The target is a VapC toxin family PIN domain ribonuclease from unclassified Elusimicrobiota.

Target sequence: MEIIFVDTSAMYAYFDKSDNEHAITISQIQEIQIPLVTTNYVIDETITLLARNLGTHLAYKIGTDLLNEYFAKIIRVSLDDEKNALEILHKYSDKKFSFTDCISFAIMEKMKIKSAFSFDEHFKQYGKFIIIP

Starting nanobody (numbered sequentially, not by an antibody scheme): QVQLQESGGGLVQPGGSLRLSCAASGSVSRGYVMGWYRQAPGKQRELVAAINSGGNTYYADSVKGRFTISRDNAKNTVYLQMNSLKPEDTAVYYCTANRLALGLTYWGQGTQVTVSS

Computed backbone of the complex, before any changes:
């Protein structure tokens, strides 16, 4: 079964009308007929950004939908996944990946997910996935 | 399960207006992106307009400024207001509900819109 990983950049752009990538995200997501997945690390980062930029009332509403998996299924990151992500962080120390990026890469490799919906250049720099759009 | 029922199609003269409605069964007010597709004879089905649960909208370039999508969550209904209709808008219009996490899209049976003199 094919699935698409969605990262913080794309998830945030979907919910923030003022994001430069908002219009493209809405149009592209409507054409995806394949399930979306993400991690609890991405959810944390997204809700935190929503609260900071758009206020806690909107962040609560959107966070509730995210935690109910209305947008994407949430993969719960294990300790072993975190250790694997630390190895990626170490191996690519010159690339300035965030730990959340490394978690995403580790999860995608473990689950053999080939595609990511992301505007983050780090996903291209990692070089192992098809990047949508 | 979601079931979708379109209404409001018909024959209209160029420059006229129609309002399509799509009533949904089940709980579609949250977690679904609602949309309208159309398919003209001999053409591929195309996305016309979409609206997410937060009210954010998308329109195809061919209909921008003429069509407006809206949703009434209390009535579990989505609307497509079509103004300044042209013969090239002639198509079967399908309502959709898309649950993104599941990769599921539900389709209505379609309603015919015909724009001719």
């Amino acid at each position: 079964m094919e699935i698409i990983f969605v990262d913080t950049s794309a998830m945030y752009a979907y919910f923030d009308k003022s994001d430069n990538e908002h219009a493209i995200t809405i149009s592209q997501i409507q054409e995806i007929q394949i399930p979306l997945v993400t991690t609890n690390y991405v959810i944390d980062e997204t809700i935190t950004l929503l609260a900071r930029n758009l206020g806690t009332h909107l962040a609560y509403k959107i966070g509730t939908d995210l935690l109910n998996e209305y947008f994407a299924k949430i993969i719960r990151v294990s300790l072993d996944d975190e250790k694997n992500a630390l190895e990626i962080l170490h191996k690519y120390s010159d690339k300035k990946f965030s730990f959340t990026d490394c978690i995403s890469f580790a999860i995608m490799e473990k689950m053999k997910i080939k595609s990511a919906f992301s505007f983050d250049e780090h996903f291209k720099q990692y070089g192992k996935f098809i990047i949508i759009p | 399960q979601v079931q979708l029922q379109e209404s409001g199609g018909g024959l209209v003269q160029p420059g006229g207006s129609l309002r399509l409605s799509c009533a949904a069964s089940g709980s579609v007010s949250r977690g679904y992106v609602m949309g309208w597709y159309r398919q003209a004879p001999g053409k591929q089905r195309e996305l016309v307009a979409a609206i997410n649960s937060g009210g954010n909208t998308y329109y195809a370039d061919s209909v921008k400024g003429r069509f407006t999508i809206s949703r009434d969550n209390a009535k579990n209904t989505v609307y497509l207001q079509m103004n300044s209709l042209k013969p090239e808008d002639t198509a079967v219009y399908y309502c959709t509900a898309n649950r993104l996490a599941l990769g599921l899209t539900y389709w209505g049976q379609g309603t015919q819109v015909t724009v001719s003199s």

All structures and effects described here were computed, and none was confirmed by experiment.

The first variant, S53T in CDR2 of the nanobody, was predicted to be neutral. Threonine kept the hydroxyl and added a methyl group, but neither design could be placed reliably on the target. The starting design remained the parent sequence, the best so far and the basis for the next variant.

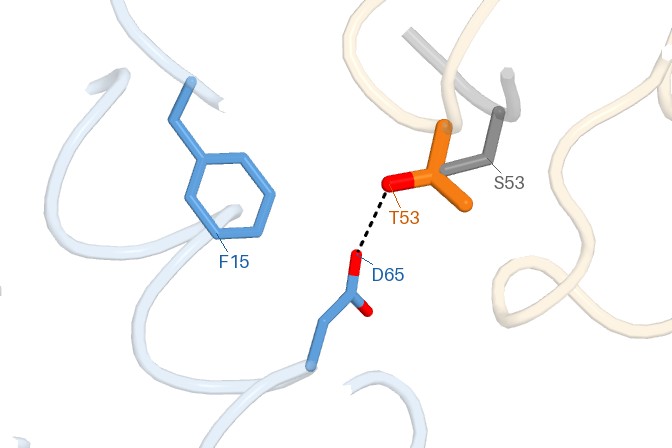
S53T near target F15 and D65, with the old side chain in gray, the new one in orange and target residues in blue. These views use one predicted model apiece and draw its polar contacts as dashes; the text follows the consensus of the predictions, so the two can differ.

S53N left predicted affinity about the same and was not kept. With an amide in place of the hydroxyl, the binding mode was still uncertain.

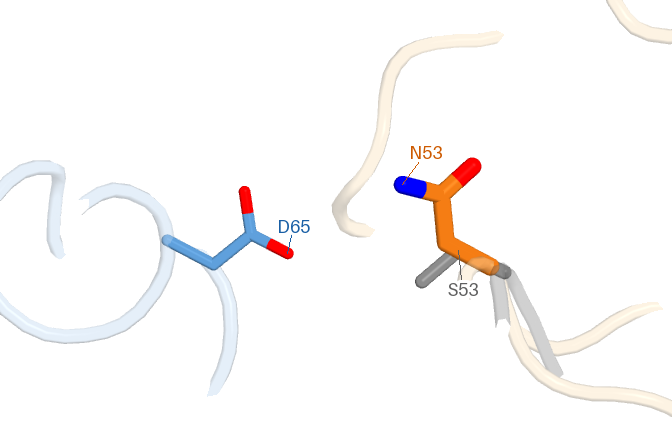
S53N beside target D65.

G103L, in CDR3, made the nanobody less likely to bind, by the model, and was discarded. Leucine added bulk and restricted a flexible backbone, but there were no dependable contacts to explain the loss.

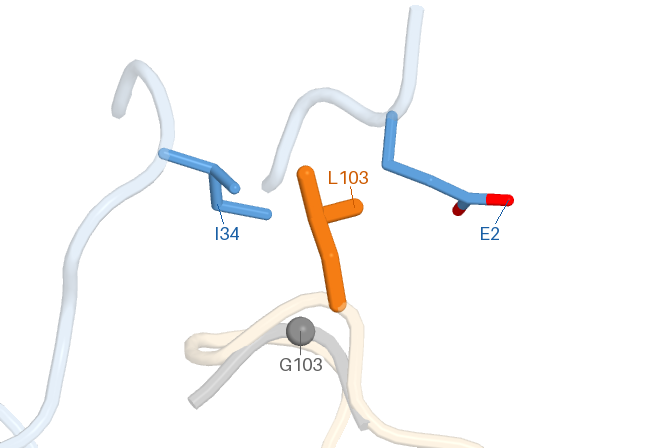
G103L near target E2 and I34, with the old binder laid onto the new pose.

With R99N, also in CDR3, predicted affinity was higher. The nanobody now took a defined position, although N99 only grazed target E69 and Y70. The benefit may therefore have come more from removing the long, charged arginine than from any contact of the asparagine. This variant became the parent sequence.

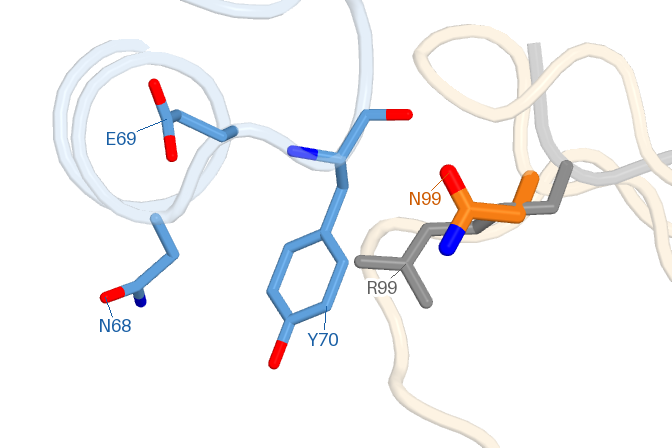
R99N with target N68, E69 and Y70.

The CDR1 mutation G31P was predicted to be harmful. Glycine had lightly touched target D65 and Y70, and with proline the placement became uncertain again. The loop may have needed a backbone shape that the proline ring disfavored, and G31 was retained.

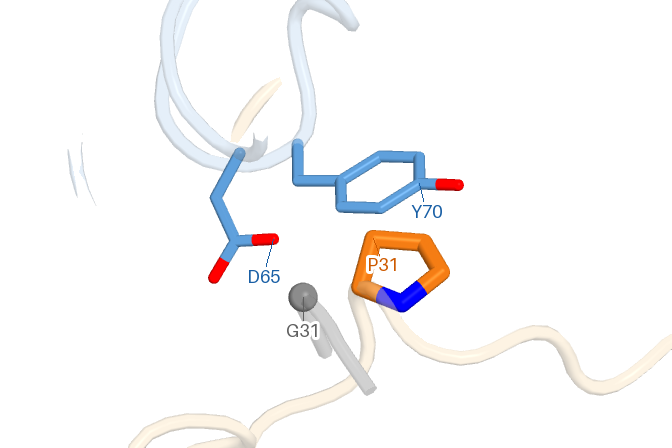
G31P near target D65 and Y70.

A variant combining G54N in CDR2 with L100P in CDR3 was predicted to bind more tightly. G54 had only brushed target F15, L58 and I62, whereas N54 packed against I62. Like the leucine before it, P100 lay against the hydrophobic target residues I29 and F71 and made a main-chain hydrogen bond with L36. It added packing on L36 but lost the main-chain bond to target Y70.

Elsewhere, nanobody Y37 gained a hydrogen bond to target E31, while L47 and Y58 settled against target S27 and A23, respectively. Nanobody Y32 and A101 lost their packing on target Y70 and K73, and S53 its hydrogen bond to target D65. Proline may have stiffened CDR3 in a suitable shape, but the two mutations' effects could not be separated. Both entered the parent sequence.

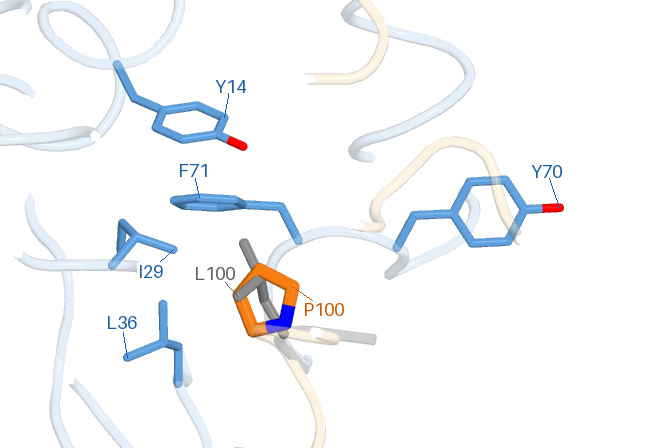
L100P among target Y14, I29, L36, Y70 and F71.

Predicted affinity was much lower for the CDR3 pair A101D and L104H. A101 had packed against target F71 and A72 and bonded to the F71 backbone, while L104 had scarcely reached target Q33. The variant had no reliable binding mode and was dropped. A charge at the snug alanine site was a plausible cause, though the histidine may have contributed.

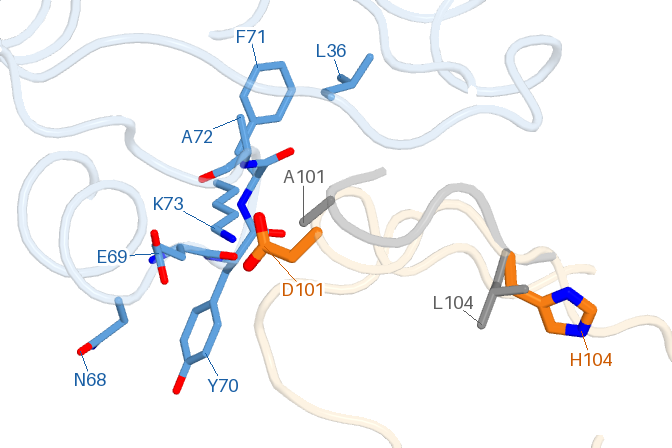
A101D and L104H laid onto the earlier design's pose, near target L36 and N68 through K73.

Together, N56G in CDR2 and P100F in CDR3 were predicted to be neutral. N56 had hydrogen-bonded to the target's F15 backbone and to H22, on which it also rested; glycine made only faint contact with target K17, H22 and I26. F100 kept the proline's contacts and extended to target Y14 and Q30. Hydrogen bonds also appeared from nanobody S53 to target D65 and from nanobody N98 to target Q30. The exchange brought no net advantage, so the parent sequence stood.

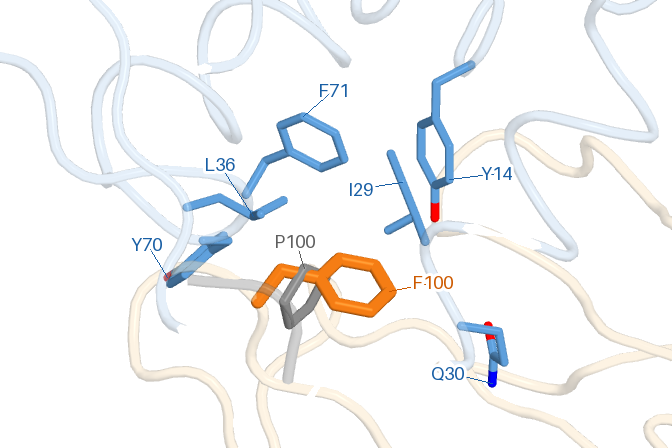
P100F among target Y14, I29, Q30, L36 and F71.

G35V, in CDR1, was predicted to be strongly deleterious and was rejected. Valine packed against target Q30, which glycine had hardly touched, and nanobody N98 gained hydrogen bonds to Q30 and the target's I29 backbone. However, the bonds from nanobody Y37 to target E31 and from nanobody T96 to Q30 disappeared. Filling this space apparently disturbed the surrounding polar network.

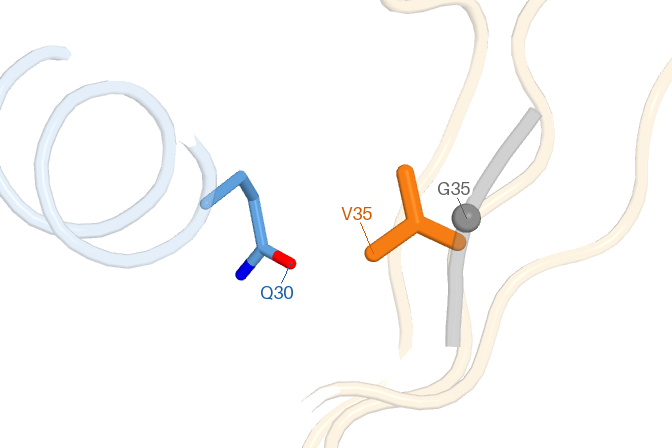
G35V beside target Q30.

The variant carrying R30Y in CDR1 and S53G in CDR2 was about as likely to bind as its parent, by the model. R30 had formed a salt bridge with target D65 and leaned on Y70; tyrosine packed against target K61 and D65 instead. Glycine gave up the serine's marginal contact with D65. The new packing may have offset the lost charge pair, but neither mutation was carried forward.

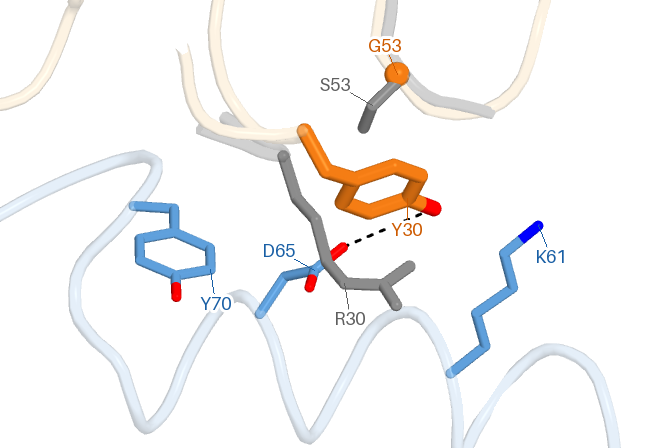
R30Y and S53G with target K61, D65 and Y70.

With N56G alone, the nanobody was predicted to bind much more tightly. The asparagine's hydrogen bonds to target F15 and H22 again gave way to glancing contacts, but nearby nanobody N54 now packed on target F15 and made a backbone hydrogen bond to target K17. Glycine probably gave CDR2 the room or flexibility to seat better, and the mutation joined the parent sequence. Since the same mutation had been neutral alongside P100F, the phenylalanine appeared to have cancelled its benefit despite touching more of the target.

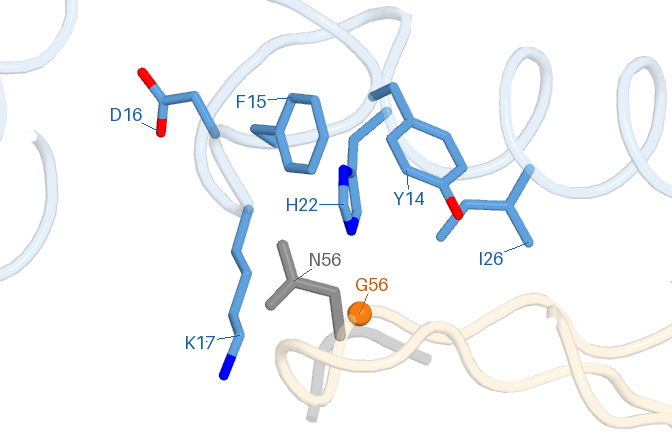
N56G near target F15, K17, H22 and I26.

Combining R30L with G103L was predicted to be very harmful. L30 still packed on target Y70 but could not form the salt bridge with D65. L103 pressed against target M1, Q33, I34 and P35, a region glycine had only skimmed. Meanwhile, nanobody S29 lost its packing on Y70, and A101 its main-chain bond to target F71. Either the missing charge or a displaced CDR3 could have been responsible, and both mutations were discarded.

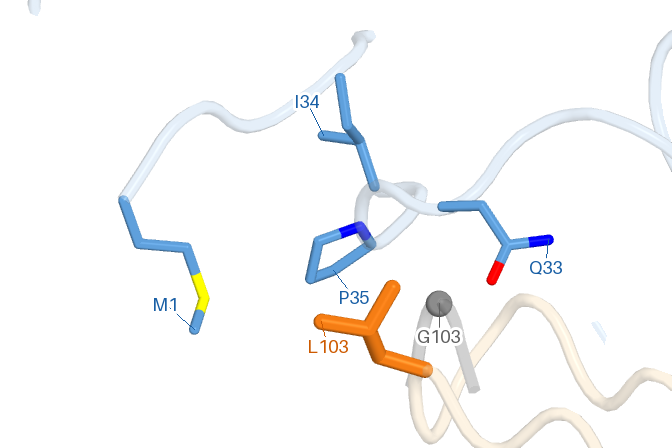
G103L with target M1, Q33, I34 and P35.

The variant with N52L in CDR2 and P100L in CDR3 was predicted to bind far more weakly. L52 packed against target Y14 and I26 but lacked the amide that had bonded to the Y14 backbone. L100 reached Y14 and kept target I29 and F71, yet lost its packing and main-chain bond with L36, which bonded to nanobody A101 instead. Although nanobody S53 gained a bond to target D65, S29 and R30 no longer packed on target Y70, nor V33 on target Y14. The loss could not be assigned to either mutation alone, and neither was kept.

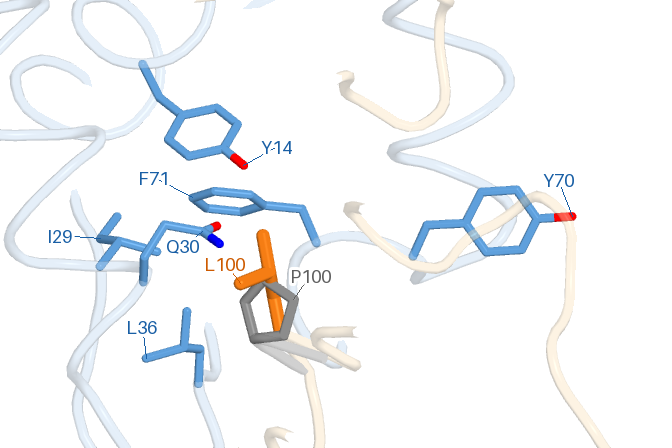
P100L among target Y14, I29, L36 and F71.

G103Y gave a much lower predicted affinity and was set aside. Glycine had lain lightly along target Q33, I34 and P35, whereas the tyrosine variant could not be positioned with confidence. Taken with the leucine variants, this suggested that position 103 needed glycine's small size or backbone freedom.

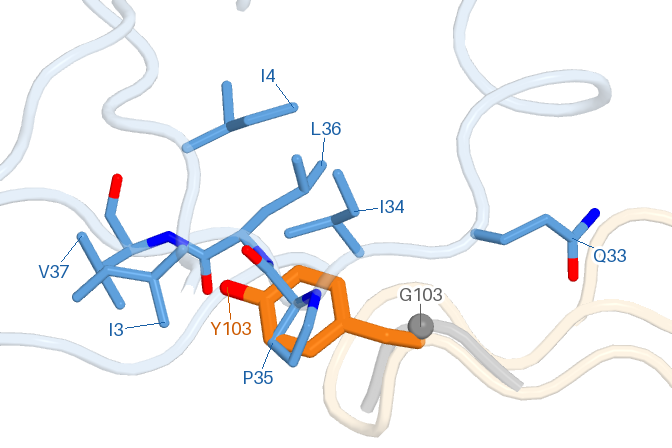
G103Y laid onto the earlier design's pose, near target I3, I4 and Q33 through V37.

By the model, Y58R in CDR2 made binding far less likely. The tyrosine had rested on A23, I26 and S27 of a target helix, and no dependable placement survived its replacement. A flexible, charged arginine was presumably a poor substitute for a ring on this largely nonpolar patch, and Y58 stayed.

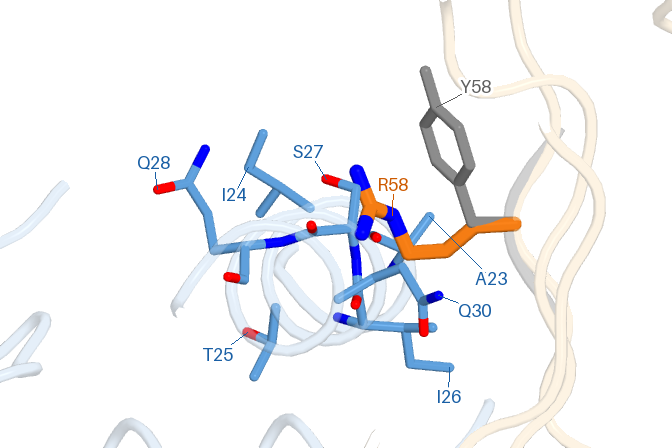
Y58R laid onto the earlier design's pose, near target A23, I26, S27 and Q30.

G35L was predicted to be highly deleterious and was not adopted. The nanobody shifted, and leucine held no steady contact, even with target Q30, which glycine had brushed. Nanobody V33 lost its packing on target Y14, L47 its packing on Q30, and N54 its backbone bond to target K17. As with valine, there seemed to be too little room for the side chain.

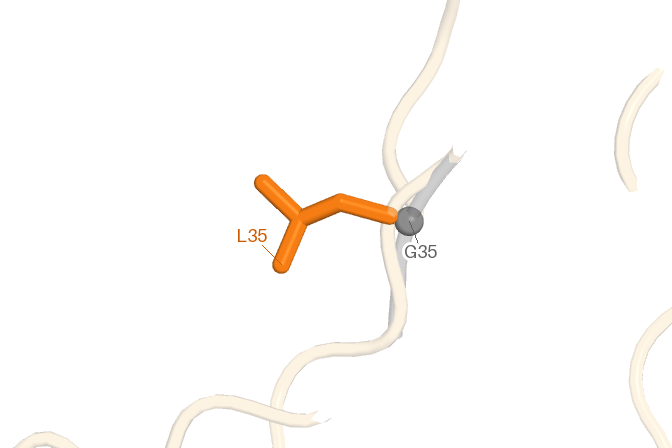
G35L with the old binder laid onto the new pose and no target residue close enough to be drawn.

The best design overall carried G54N, N56G, R99N and L100P. Its interface was modelled with confidence, and its predicted affinity was far higher than that of the starting nanobody.

Final sequence: QVQLQESGGGLVQPGGSLRLSCAASGSVSRGYVMGWYRQAPGKQRELVAAINSNGGTYYADSVKGRFTISRDNAKNTVYLQMNSLKPEDTAVYYCTANNPALGLTYWGQGTQVTVSS

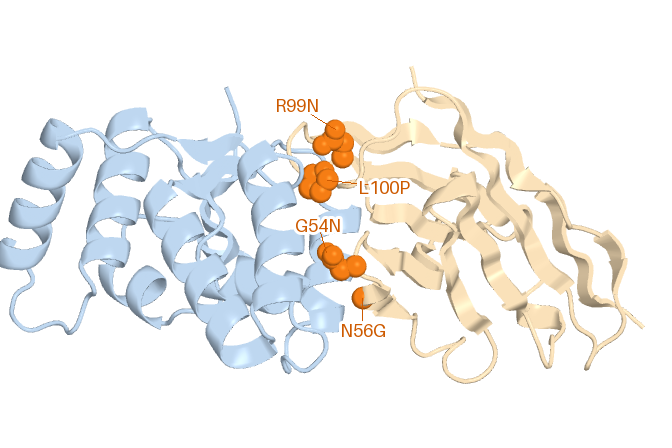
The final complex, with the target in pale blue, the nanobody in pale orange and side chains that differ from the start as orange spheres.

Against this target, the predictions favored a CDR3 with compact nonpolar residues whose backbone paired with the target's: P100 against target I29, L36 and F71, and A101 against target F71 and A72. Along the target helix from A23 to E31, they favored an aromatic ring at nanobody position 58, accompanied by packing from L47 and N98 and hydrogen bonds from Y37 and T96; nanobody T105 bonded to target Q33 just beyond. In CDR2, the amide of N52 engaged the backbone of target Y14, and N54 met target F15 and K17. In CDR1, V33 rested on target Y14, S29 and R30 lay against target Y70, and R30 paired with target D65, although tyrosine at 30 was tolerated alongside S53G.

The predictions also favored glycine at nanobody positions 31, 35, 56 and 103, and asparagine over arginine at 99. They argued against bulk at 35 or 103, proline at 31 and arginine at 58. Less certainly, because the mutations came in pairs, they disfavored leucine at 30 or 52, larger side chains at 100, and aspartate at 101 with histidine at 104. Added local contact often brought no predicted benefit, particularly when it cost hydrogen bonds and packing elsewhere.